The target is an HTH (helix-turn-helix) domain-containing protein from Pseudohongiella: MDRTRTLSTNIEFARALARSHHDMAENIHERVCQMITAMAGHEVHGLRNSELADALNVSRPTITRDLASLQRIGIVEQIPGMQGRWRLGPKIIQISRAHAEGMARVKSAVAEIEQRFSRNPL

The starting binder is a nanobody, numbered sequentially along its chain: EVQLVESGGGLVQAGGSLRLSCAASGSITNINVMRWYRQAPGKQRELVASILGGGYTNYVDSVKGRFTISRDNAENTLYLQMNSLKPEDTAVYYCWDKRYDDDDYEYWGQGTQVTVSS

The site comprises target helix residues Q34, T37, A38, S50, E51, D54, A55, L56 and R60, and loop residues H42, L47 and N57. Initially, the binder's CDR2 lays L52 and Y56 against a largely nonpolar patch around target A38 and A55. Binder R35 in CDR1 and K98 and Y100 in CDR3 converge on target D54, while binder D104 pairs with target R60. All structures and outcomes here are computed, and none comes from an assay.

The first variant combines G53T in CDR2 with D104E in CDR3. Against the starting design, it likely wins on binding. Binder position 53 only grazes target H42 before and after, and the longer acid at 104 keeps the salt bridge to target R60. The pose shifts, however: binder I31 settles against target L47 and E51, binder V33 moves from target E51 to D54, and binder N32 releases target E51. This reseating may explain the gain. Both swaps are carried into the current lead.

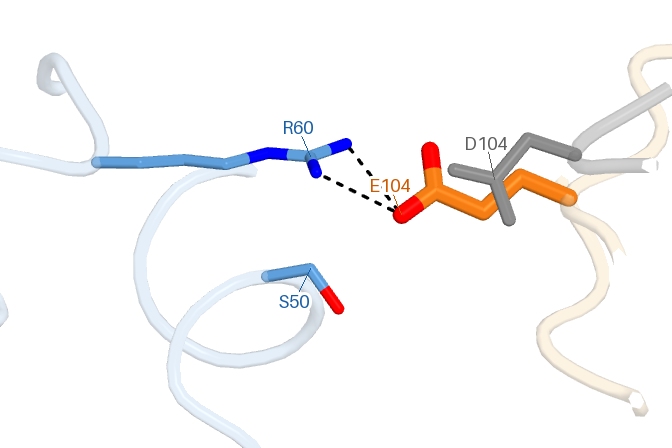
D104E near target S50 and R60, with the old binder overlaid on the new pose, the old side chain gray, the new one orange and target residues blue. Here and below, any dashes link polar atoms that lie close in one sampled model; the text goes by what most predictions agree on, which may be fewer bonds.

With I31R and R35H, both in CDR1, the binder may well bind much less avidly than the current lead. R31 loses the isoleucine's packing on target L47 and E51. H35 rests against target D54 but lacks the arginine's hydrogen bond to its backbone. Both losses plausibly contribute as the pose shifts.

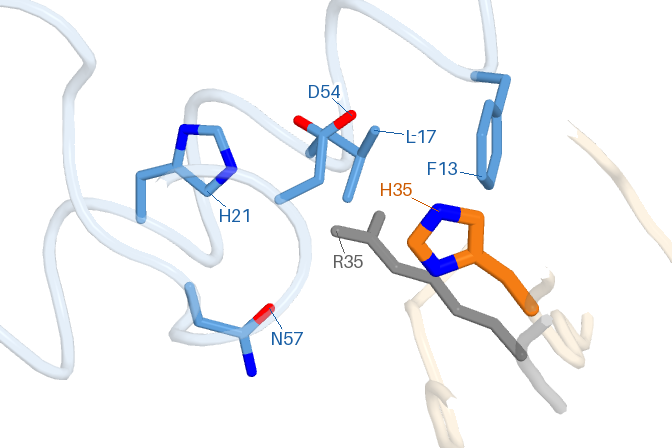
R35H with target D54, N57 and nearby residues.

Calculations indicate that R35S with Y100F disfavors complex formation. The short serine makes no steady contact. Binder Y100 packs on target S50, E51 and D54 and hydrogen-bonds to D54, whereas phenylalanine, lacking the hydroxyl, merely brushes target R48, E51 and R85 in a shifted pose. Removing two hydrogen bonds to one target residue is a likely cause.

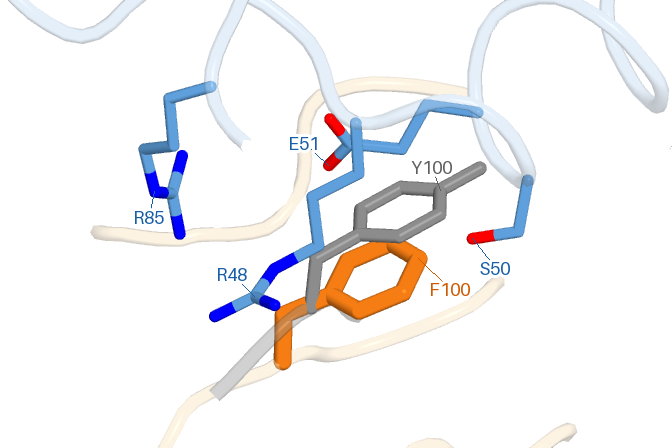
Y100F near target R48, S50, E51 and R85, with the old binder overlaid on the new pose.

The binder with I31K and Y100W should bind far less avidly than the current lead. No reliable pose emerges, so the new contacts are unknown. Lysine puts a charge where isoleucine lay against target L47, and tryptophan may be too bulky for the tyrosine's place beside target D54.

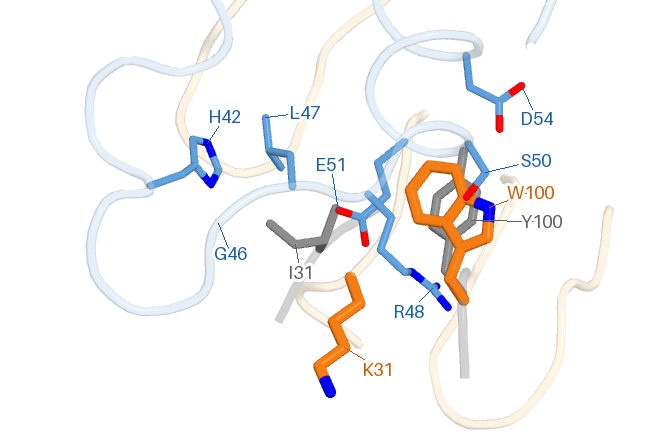
Y100W and I31K with target L47, S50, E51, D54 and their neighbors.

I31D with E104D is a predicted loser for binding. Binder D31 gains a salt bridge to target R85, but gives up nonpolar packing and sits near the like charge of target E51, probably a poor trade. Binder D104 still reaches target R60.

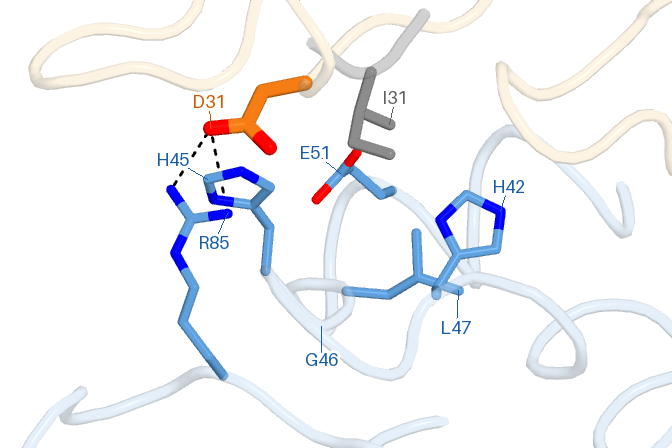
I31D with target L47, E51, R85 and their neighbors.

Against the current lead, Y56F in CDR2 with Y105V in CDR3 likely wins on binding. Binder F56 covers the same target residues as the tyrosine: Q34, T37, A38, A55 and L56. Dropping the hydroxyl may suit this largely nonpolar surface. Position 105 makes no steady contact in either form, although neighboring binder E104 gains a hydrogen bond to target S50. Neither swap can take sole credit, and both join the current lead.

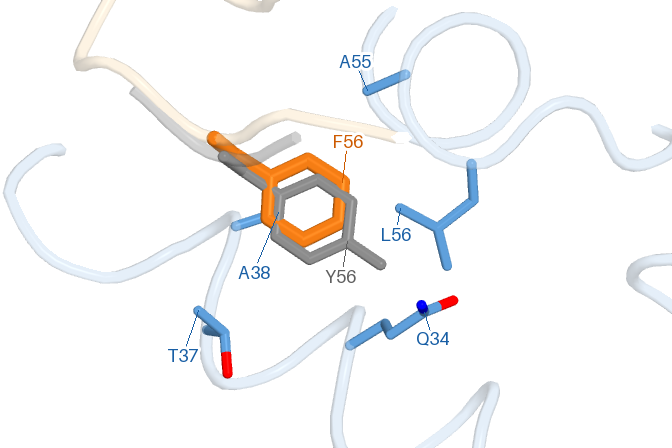
Y56F against target Q34, T37, A38, A55 and L56.

With F56L and Y100N, the binder may well bind much less avidly. The model cannot place it with confidence. Both aromatic contacts are replaced at once: leucine offers less surface to the target patch around A38, and asparagine is probably too short to reproduce the tyrosine's hold on target D54.

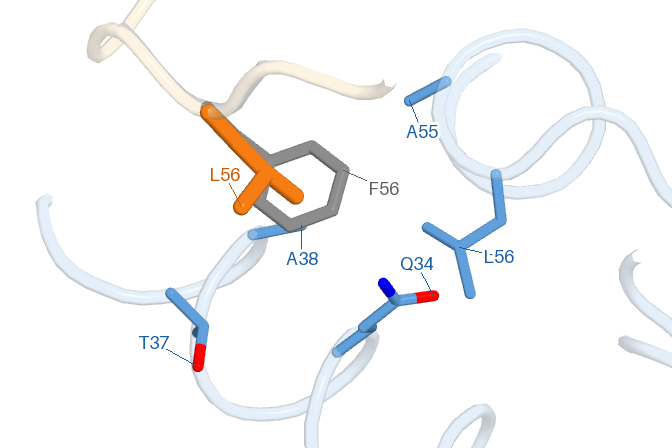
F56L, overlaid on the earlier pose, with target Q34, T37, A38, A55 and L56.

Calculations indicate that F56S with Y100W strongly disfavors complex formation. Again, no dependable pose appears. Serine is small and polar for the patch that binder F56 covers, and tryptophan lacks the hydroxyl that tyrosine can offer target D54.

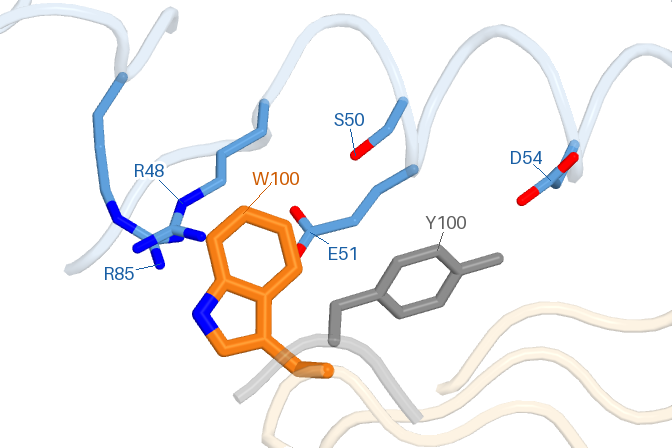
Y100W, overlaid on the earlier pose, with target S50, E51, D54 and their neighbors.

The variant carrying R35Y and N58M should bind far less avidly than the current lead. Its pose is unresolved. Binder N58, in CDR2, only skims target Q34, A55, L56 and N57, so replacing the arginine that bonds to the target D54 backbone is the more suspect change.

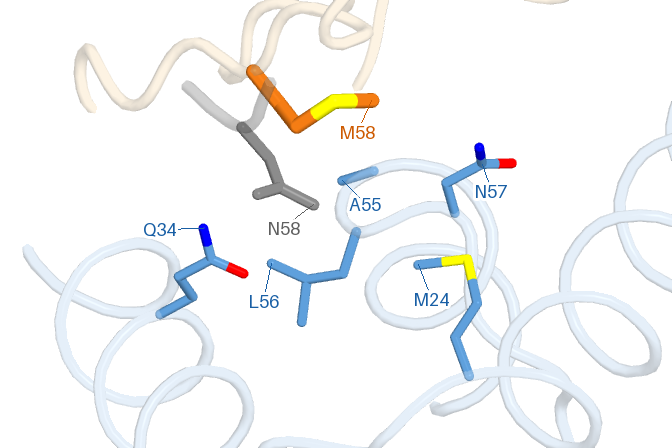
N58M with target M24, Q34, A55, L56 and N57.

I28L with N58V is predicted to be about neutral for binding. Binder position 28, in CDR1, has no steady contact with either side chain, and V58 touches target Q34, A55 and L56 as lightly as the asparagine does. These peripheral positions appear to tolerate modest changes. The current lead stays.

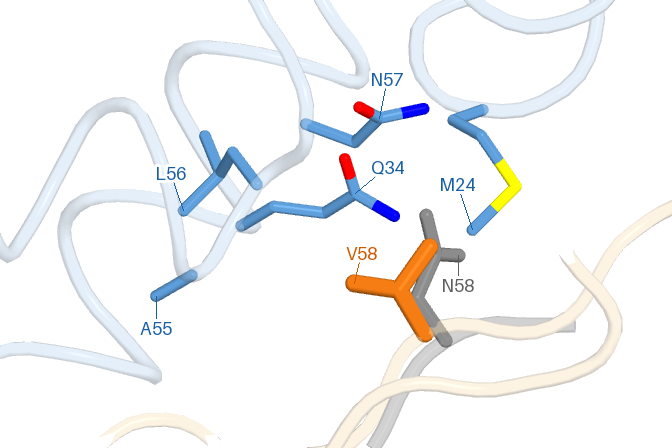
N58V with target M24, Q34, A55, L56 and N57.

Against the current lead, R35I with E104Q likely loses on binding. Binder I35 packs on target D54, but its side chain cannot donate a hydrogen bond. Uncharged Q104 loses both the salt bridge to target R60 and the hydrogen bond to target S50. The pose shifts, suggesting that these polar links help position the binder.

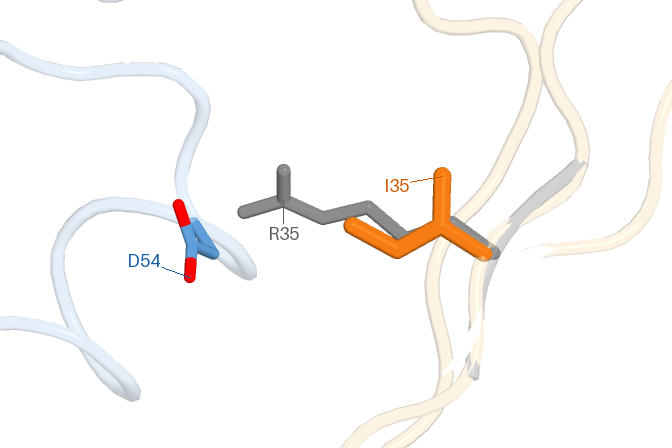
R35I beside target D54, with the old binder overlaid on the new pose.

With I31V and Y100W, the binder may well bind much less avidly. The shorter V31 loses target L47 and E51. In a shifted pose, W100 leaves target D54 for target H45, M82 and R85, and binder R35 trades its backbone bond for a salt bridge to target D54. The new contacts apparently do not compensate. Tryptophan at 100 has now fared badly with different partners, which suggests a poor fit of its own.

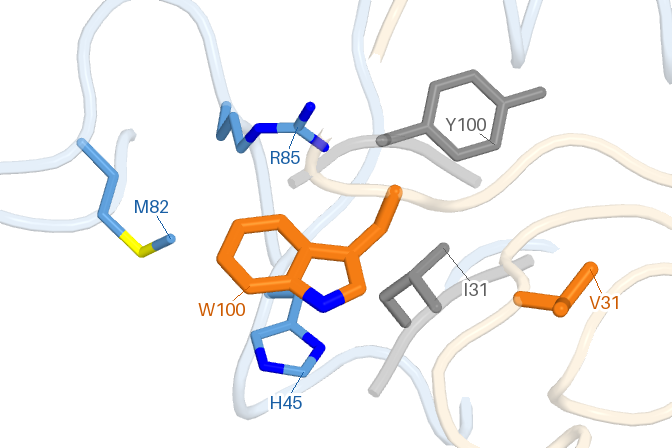
Y100W and I31V with target H45, M82 and R85, the old binder overlaid on the new pose.

Calculations indicate that T53H with E104W strongly disfavors complex formation. No trustworthy pose results. In the current lead, binder T53 packs on target H42 and hydrogen-bonds to it through the backbone, an arrangement a histidine ring might crowd. Tryptophan at 104 cannot supply the charge that complements target R60.

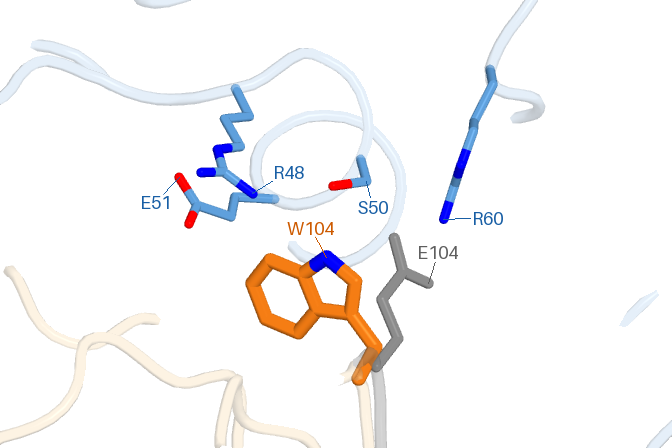
E104W, overlaid on the earlier pose, with target R48, S50, E51 and R60.

The binder with F56G and N58I should bind less avidly than the current lead. Glycine keeps only a faint touch on target A38. Binder I58 packs on target Q34 and L56, and binder K64 gains a salt bridge to target E30, but these seem insufficient to replace the ring. Since the complex survives with no side chain at 56, the earlier collapses with F56L and F56S may owe much to their accompanying Y100 swaps.

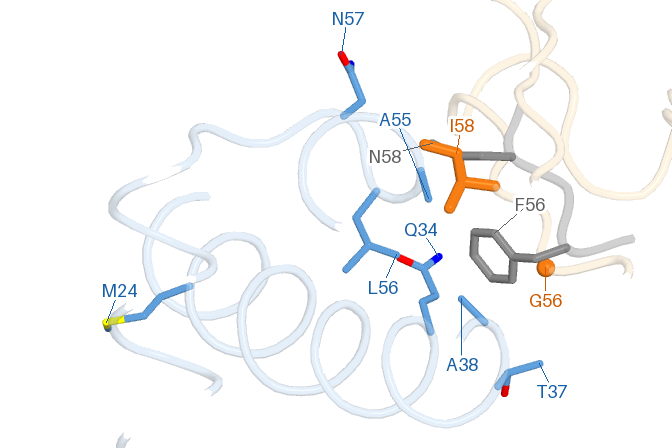
N58I and F56G with target Q34, T37, A38, A55, L56 and their neighbors.

I31N with K98H is a predicted loser for binding. Binder N31 barely reaches target E51 and R85 and no longer packs on target L47. H98 escapes the lysine's like-charge encounter with target R60, but exchanges a salt bridge to target D54 for a hydrogen bond. These losses seem to outweigh that relief and the extra packing on target D54 by binder R35 and W96.

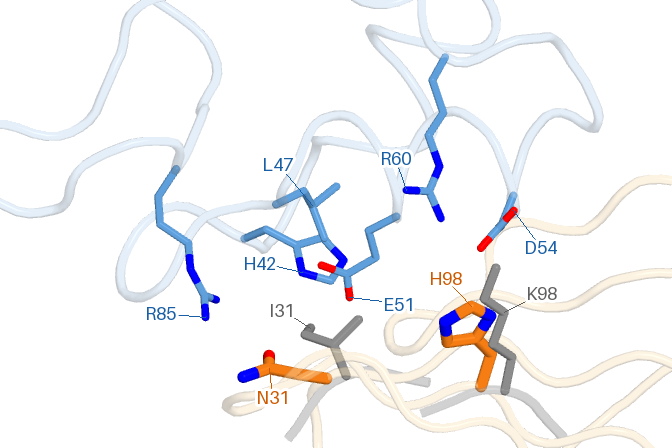
I31N and K98H with target L47, E51, D54, R60 and their neighbors.

Against the current lead, T53G with G55L likely loses heavily on binding. Binder position 53 gives up its hold on target H42, L55 finds no steady contact, and binder I31 slips off target L47. The contacts alone hardly explain so large a drop. Leucine may also strain a CDR2 turn that needs glycine's flexibility.

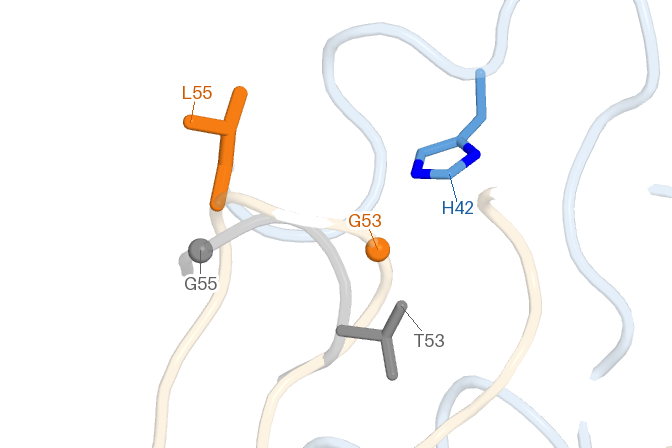
T53G and G55L near target H42.

With I31R and Y100I, the binder may well bind much less avidly. R31 again finds no steady partner, while I100 abandons target S50, E51 and D54 and makes backbone hydrogen bonds to target R48 and R85. As the pose shifts, binder T53 and E104 lose their hydrogen bonds to target H42 and S50, so the damage appears to spread across the interface.

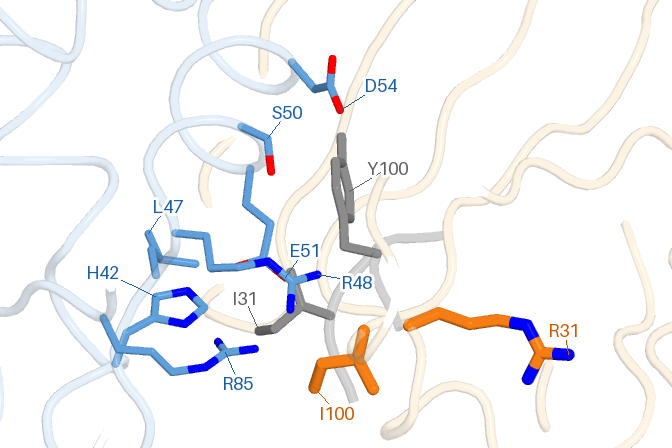
Y100I and I31R with target L47, R48, E51, D54, R85 and their neighbors.

Calculations indicate that V33S with R35V strongly disfavors complex formation. The binder has no convincing placement. Binder V33 ordinarily packs on target D54 and A55, next to the backbone bond made by binder R35. Shrinking both side chains probably removes too much support from this short stretch of helix.

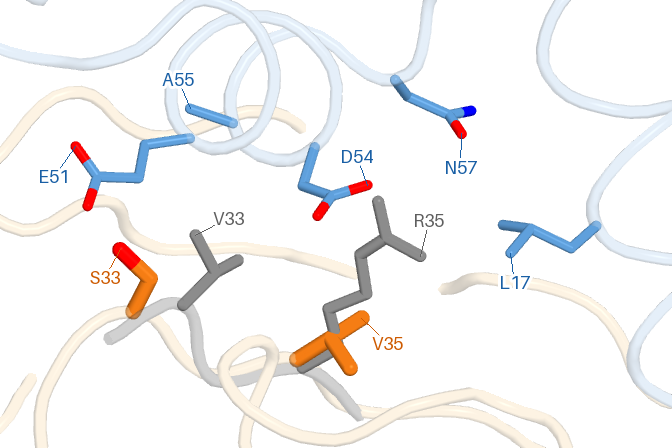
V33S and R35V, overlaid on the earlier pose, with target D54, A55 and their neighbors.

The variant with F56T and N58L should bind less avidly than the current lead. Binder T56 retains only target A38 from the ring's broad footprint, while L58 packs on target L56 and N57. Once more, a nonpolar side chain at 58 does not seem to make up for a small one at 56.

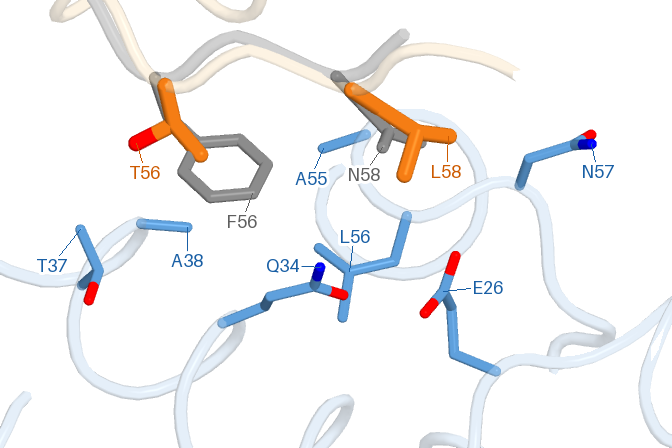
F56T and N58L with target Q34, T37, A38, A55, L56 and their neighbors.

The best design overall carries G53T, Y56F, D104E and Y105V. It is predicted to bind far better than the starting nanobody, with moderate confidence in the modelled interface.

Its sequence is: EVQLVESGGGLVQAGGSLRLSCAASGSITNINVMRWYRQAPGKQRELVASILTGGFTNYVDSVKGRFTISRDNAENTLYLQMNSLKPEDTAVYYCWDKRYDDDEVEYWGQGTQVTVSS

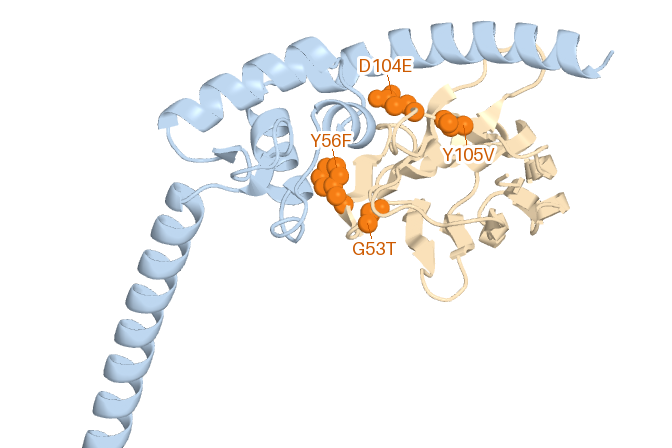
The final complex, with the target pale blue, the binder pale orange and side chains that differ from the start as orange spheres.

The predictions favor a binder that surrounds target D54, with arginine at binder position 35 bonding to its backbone, lysine at 98 pairing with its charge, and tyrosine at 100 supplying packing and a hydrogen bond. They favor nonpolar side chains alongside: isoleucine at 31 against target L47 and E51, valine at 33 and leucine at 52 against target A55, and phenylalanine at 56 across the patch around target A38. At the edges, they favor threonine at 53 beside target H42 and glutamate at 104 reaching target S50 and R60.

Because the swaps come in pairs, these individual preferences remain inferences. Binder positions 28 and 58 appear to allow modest variation. The predictions argue against replacing binder R35 or Y100, putting a polar or charged residue at 31, shrinking the ring at 56, or removing the negative charge at 104.